# Reshaping a nanobody against a bacterial NUDIX hydrolase

The target is a bacterial NUDIX hydrolase, or possibly one domain of it. The site is formed by two loop segments, one containing Ala28, Pro29 and Phe30 and the other Pro79 and Arg80, together with the strand residues Lys6, Tyr33 and Phe40. The binder is a 119-residue nanobody, numbered sequentially along its chain. Every structure and binding outcome here comes from computation, with nothing measured.

Target sequence: MHAQPKLTVDAVVFDGEDRLLLIKRKSAPFKGYYALPGGFVEVGETVEQAACRELMEETGVTAKKPQLVGIYSAPGRDPRGHVVSIAFLMELTKATAKAGDDAAAAEFVTDWRSKQLAFDHNKIVSDAVALRRERRK

Starting nanobody: QVQLQESGGGLVQAGGSLRLSCAASGSTSNIYEMGWYRQAPGKLRELVAAITTLDFTQYADSVKGRFTISRDNAKNTVYLQMNSLKAEDTAVYYCNAETFVDTKDYSYWGQGTQVTVSS

Each step modifies the baseline, the best design so far, and is compared with it.

## The target's loops and strands

The first substitution, E33P, replaces a CDR1 glutamate that only grazes the target's Ala28, Pro29 and Phe30. It is predicted to be very harmful, and no reliable pose emerges. Such light contacts hardly explain this; proline may instead distort the nanobody's backbone.

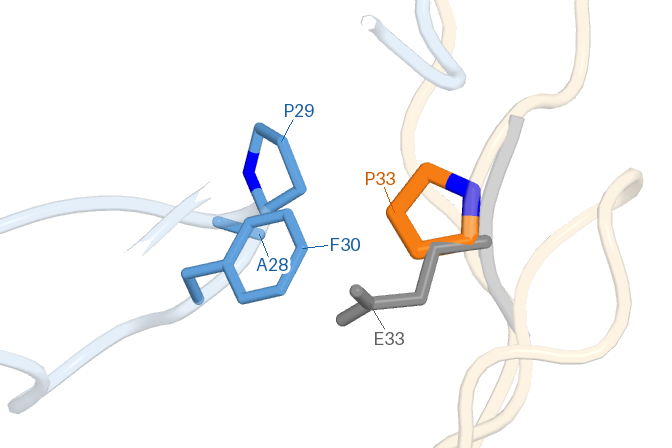
E33P overlaid on the earlier pose, with the old side chain gray, the new one orange, and target Ala28, Pro29 and Phe30 blue. Here and below, any dashes link polar atoms that lie close in one sampled model; a bond that most other predictions lack is treated as absent in the text.

Next comes Q58W in CDR2, where the glutamine hydrogen-bonds to the backbone of target Lys31 and rests against target Tyr33. The variant is predicted to bind more weakly. Its placement is uncertain, but a bulky indole probably cannot reproduce the amide's hydrogen bond.

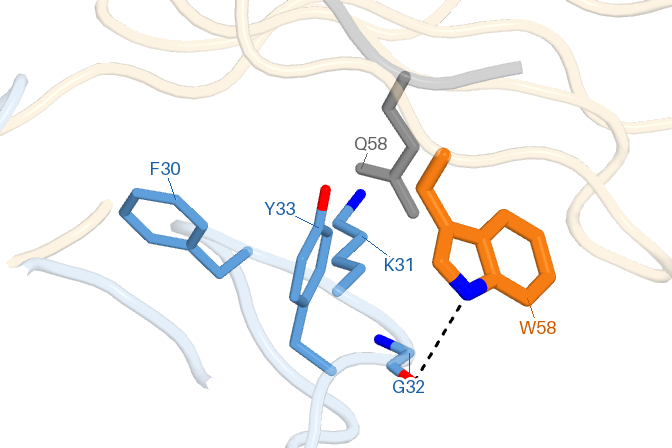
Q58W beside target Phe30, Lys31, Gly32 and Tyr33.

In CDR3, T103Y changes a threonine lying against the target's Lys6 and Phe40. This is predicted to be very helpful and becomes the baseline. Tyrosine keeps the same partners, and its ring presumably covers more of the phenyl group and the lysine's hydrocarbon stem.

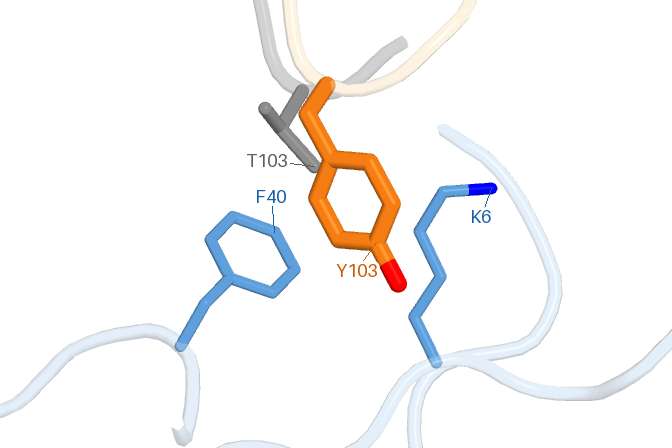
T103Y with target Lys6 and Phe40.

## Around the target's two prolines

The binder's Tyr32 touches target Ala28, Pro29, Pro79 and Arg80, and hydrogen-bonds to the Ala28 backbone. Y32S is predicted to be harmful. Serine loses both interactions with Ala28, although binder Glu33 now meets Pro29. A small side chain likely leaves the space between the loops underfilled.

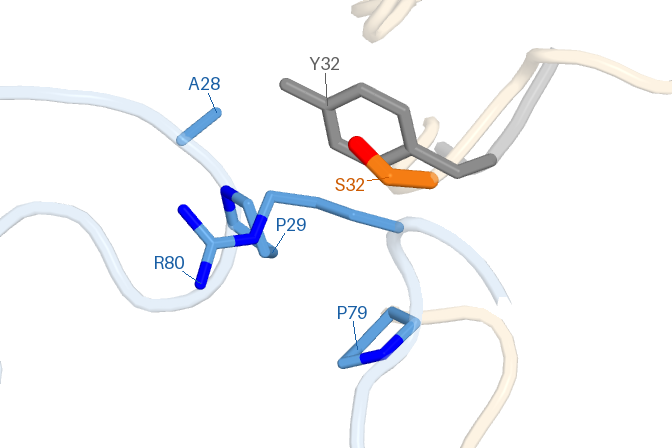
Y32S among target Ala28, Pro29, Pro79 and Arg80.

Y32L with Y103N replaces both the ring between the target loops and the ring on target Lys6 and Phe40. The pair is predicted to bind much more weakly and cannot be placed with confidence. Lost aromatic surface is a plausible cause, though either substitution could be responsible.

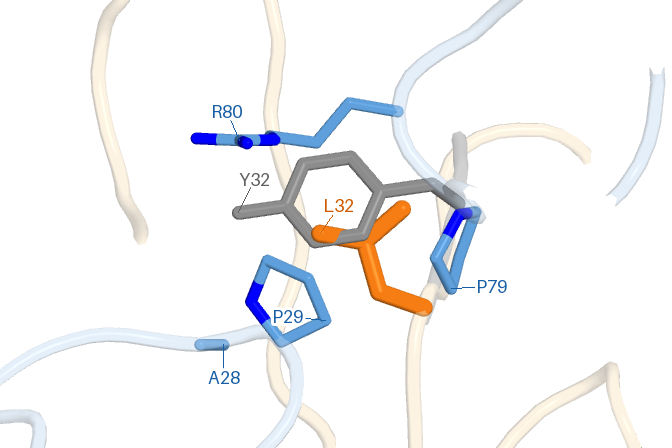
Y32L, one of the two substitutions, with target Ala28, Pro29, Pro79 and Arg80.

Y32N puts an amide where the tyrosine spans both target loops. The prediction is weaker binding. Asparagine also loses target Ala28, while binder Glu33 gains contacts with Ala28 and Pro29 and a hydrogen bond to the Phe30 backbone. Meanwhile, CDR2 gives up contacts with target Tyr33, Gly76 and Pro79, suggesting that the interface shifts without the ring.

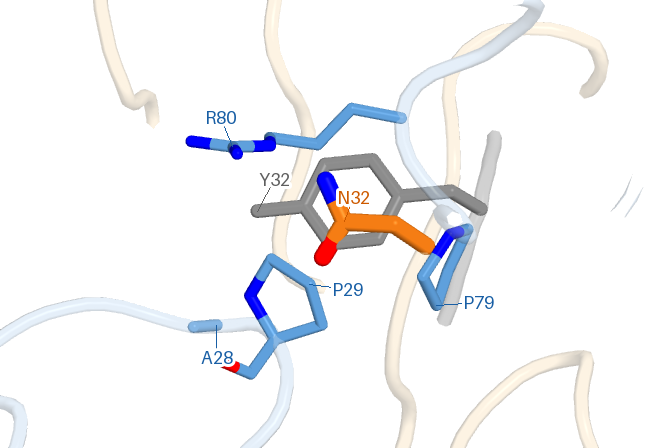
Y32N near target Ala28, Pro29, Pro79 and Arg80.

The next step combines L54I and F56R in CDR2. The leucine sits on target Gly76 and Pro79, and the phenylalanine, in the starting model, on Phe30 and Tyr33. Together they are predicted to be very harmful, leaving no dependable pose. Arginine may be a poor replacement for a ring in this aromatic neighborhood, but this step cannot separate the two substitutions.

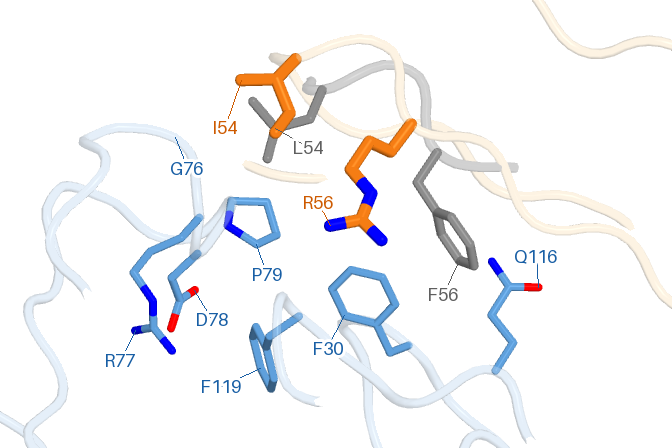
F56R and L54I with target Phe30, the Gly76–Pro79 segment, Gln116 and Phe119.

Y32F removes the hydroxyl from the ring between the target loops, while T53S trims a threonine that, in the current baseline, only brushes target Pro79. This design is predicted to bind more tightly, and both substitutions are kept. Phe32 retains all four packing partners without the hydrogen bond to Ala28, and Ser53 hydrogen-bonds to the Pro79 backbone. The ring, rather than the hydroxyl, seems to be what position 32 needs.

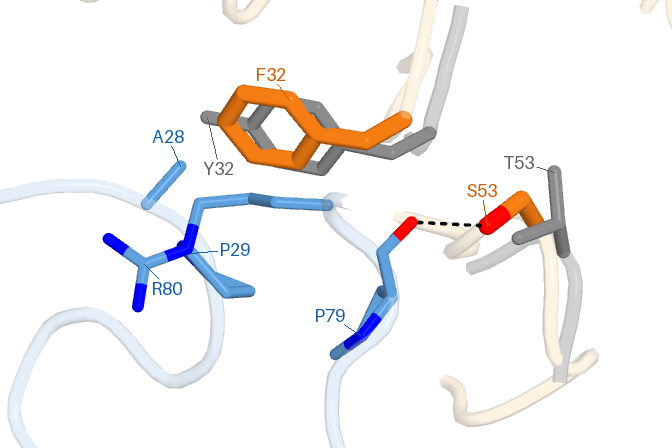
Y32F and T53S with target Ala28, Pro29, Pro79 and Arg80.

## The Ala28 loop and its neighbors

T57I alters a CDR2 residue with no consistent target contact, and the accompanying D105N alters a CDR3 aspartate that skims target Ser27, Ala28 and Arg80. The combination is predicted to be helpful and is carried forward. Ile57 still makes no lasting contact, whereas Asn105 hydrogen-bonds to the Ala28 backbone. An amide can donate to a carbonyl as a carboxylate cannot, which is an attractive explanation, but neither substitution is tested alone.

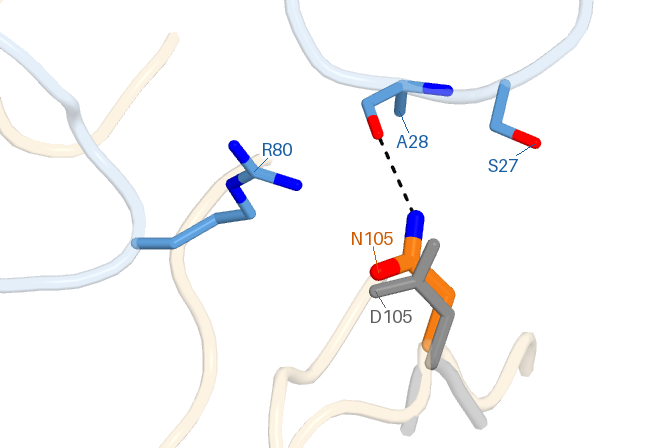
D105N beside target Ser27, Ala28 and Arg80.

F32P and E33K together replace the ring spanning both target loops and the glutamate at the edge of Ala28–Phe30. Binding is predicted to be much weaker, with no trustworthy pose. Ring loss, backbone strain and charge reversal could each contribute.

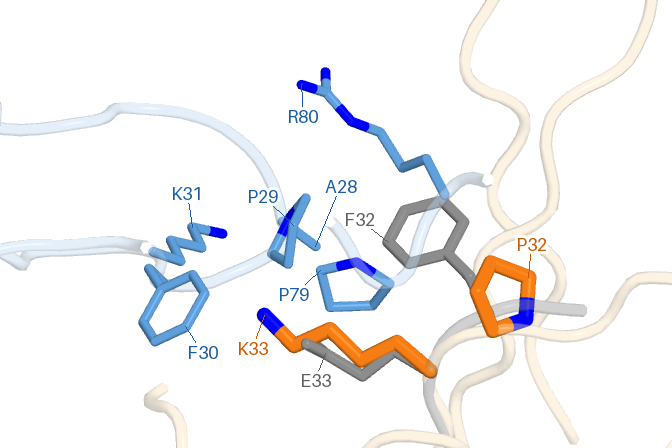
F32P and E33K overlaid on the earlier pose, with target Ala28–Lys31, Pro79 and Arg80.

## The Pro79 loop and the Phe40 patch

L54I now appears alone, replacing a leucine that touches target Gly76, Asp78 and Pro79. It is predicted to be harmless but brings no gain, so the baseline stays. Isoleucine keeps Gly76 and Pro79, so the Asp78 contact looks dispensable. This points to F56R as the likelier cause of the earlier pair's loss, although the baseline has since changed.

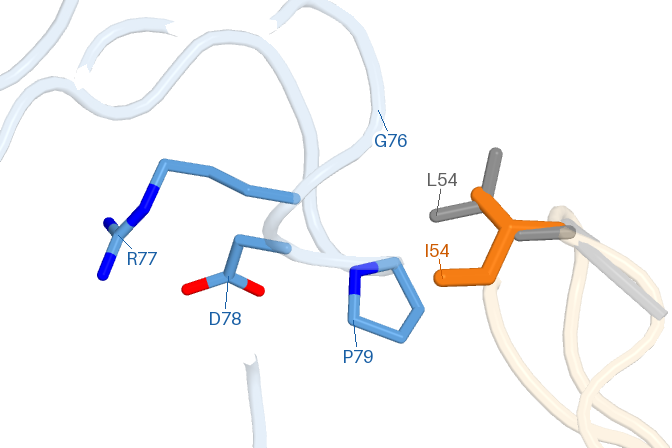
L54I against target Gly76, Arg77, Asp78 and Pro79.

F32I with Y103I puts branched aliphatic side chains in place of the rings between the target loops and on target Lys6 and Phe40. The result is predicted to be very harmful. Ile32 keeps all four partners and binder Glu33 gains Ala28, but Ile103 reaches only Phe40, and binder Phe100 also loses Lys6. Hydrophobicity alone appears insufficient at one or both positions.

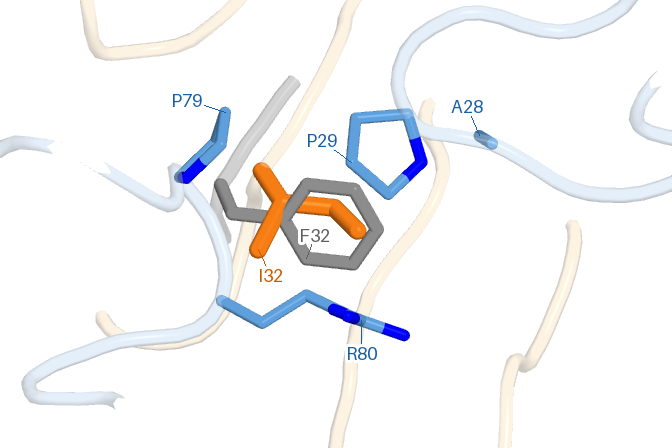
F32I, one of the two substitutions, among target Ala28, Pro29, Pro79 and Arg80.

E98V and F100L both fall in CDR3, where the glutamate contacts target Ala28 and the phenylalanine lies against Lys6, Phe40 and Arg80. This variant is predicted to bind far more weakly, and its pose is unresolved. Leucine may be unable to bridge the strands and loop as the ring does, though losing the glutamate could matter too.

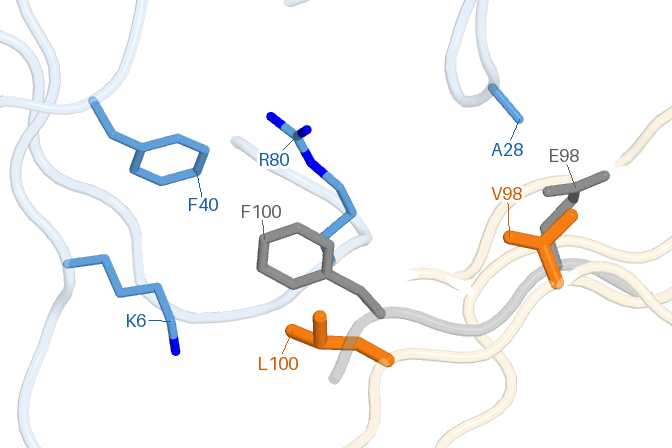
F100L and E98V overlaid on the earlier pose, with target Lys6, Ala28, Phe40 and Arg80.

## Along CDR2

L54F with F56L swaps the leucine on the target's Gly76–Pro79 segment and the phenylalanine on target Phe30. The exchange is predicted to be harmful. Phe54 keeps Gly76 and Pro79, and Leu56 still touches Phe30. Only the apparently dispensable Asp78 contact goes, so the contacts explain little; poorer shape matching is possible.

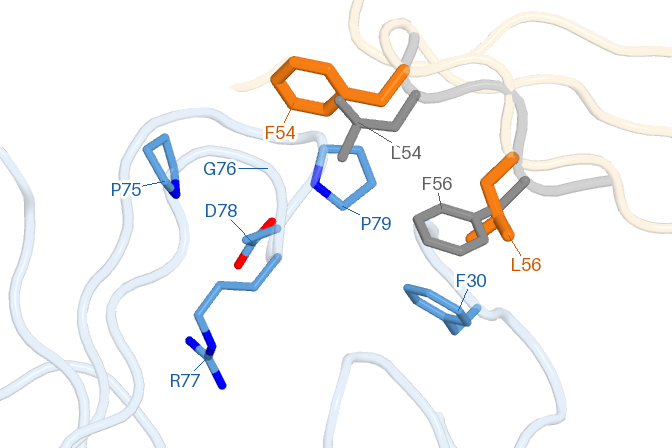
L54F and F56L with target Phe30 and Pro75–Pro79.

T52L enlarges a threonine that rests on target Pro79. The variant is predicted to bind more weakly. Leu52 keeps Pro79 and adds Phe30, but binder Leu54 loses Asp78 and Pro79, as though the extra bulk pushes its neighbor away.

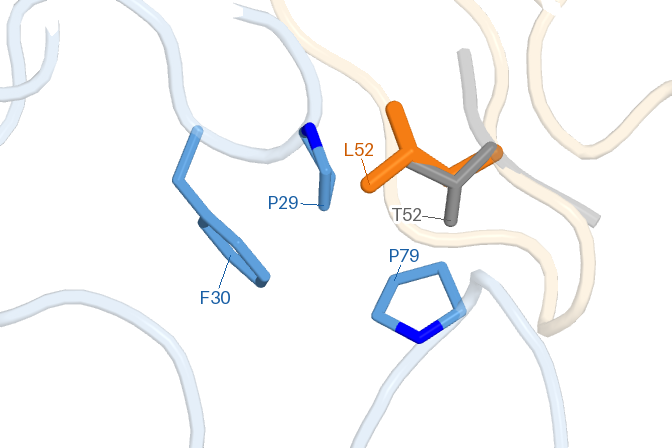
T52L with target Pro29, Phe30 and Pro79.

S53T and L54I change the serine bonded to the target's Pro79 backbone and the leucine on Gly76, Asp78 and Pro79. They are predicted to be harmless, without improving on the baseline. Threonine makes the same hydrogen bond, and isoleucine again drops only Asp78. Since serine and threonine seem interchangeable, Y32F probably supplied the earlier gain.

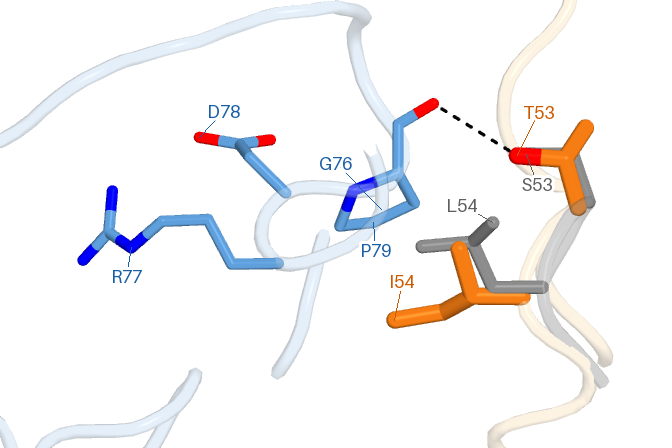
L54I and S53T beside target Gly76, Arg77, Asp78 and Pro79.

I57V shortens a binder side chain that has no regular target partner. Predicted binding is essentially unchanged, and Ile57 stays. Valine also makes no stable contact, consistent with a position outside the interface.

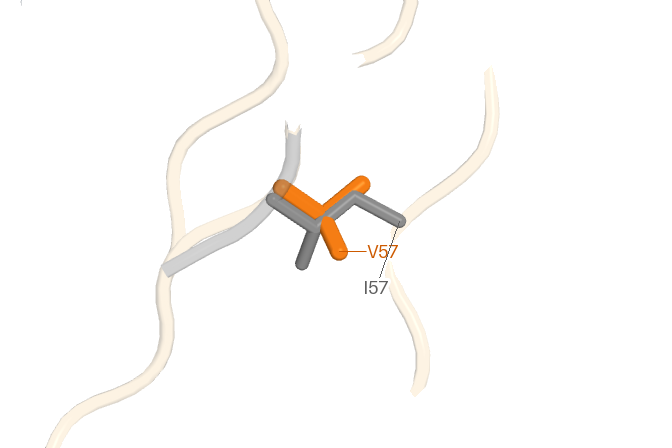
I57V, with no target residue close enough to be drawn.

## The assembled interface

The best design carries Y32F, T53S, T57I, T103Y and D105N. It is predicted to bind much more tightly than the starting nanobody, with a confidently modelled interface.

Final nanobody: QVQLQESGGGLVQAGGSLRLSCAASGSTSNIFEMGWYRQAPGKLRELVAAITSLDFIQYADSVKGRFTISRDNAKNTVYLQMNSLKAEDTAVYYCNAETFVDYKNYSYWGQGTQVTVSS

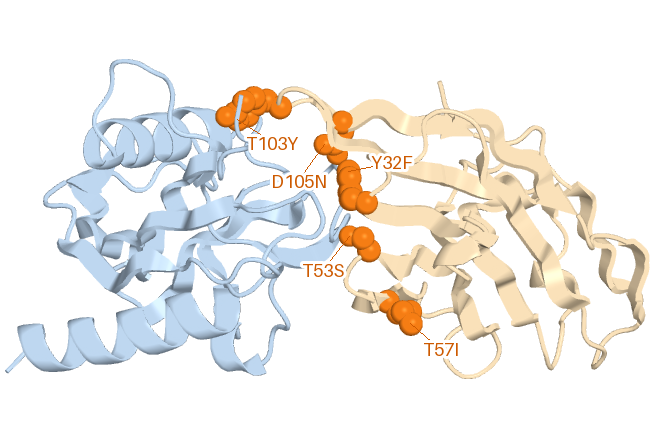
The final complex, with the target pale blue, the binder pale orange and the substituted side chains as orange spheres.

The predictions favor aromatic rings at two main places: binder position 32, spanning target Ala28, Pro29, Pro79 and Arg80, and position 103, on target Lys6 and Phe40. Phenylalanine serves well at the first and tyrosine at the second. The binder's Phe56 and Phe100 also look worth keeping, although they are only ever changed in pairs.

Around these rings, the models favor a compact threonine at binder position 52 and leucine or isoleucine at 54. Polar side chains suit the target's exposed backbone: serine or threonine at 53 for Pro79, glutamine at 58 for Lys31, and probably asparagine at 105 for Ala28. They disfavor small polar residues at 32, proline at 33, and added bulk at 52 or 58.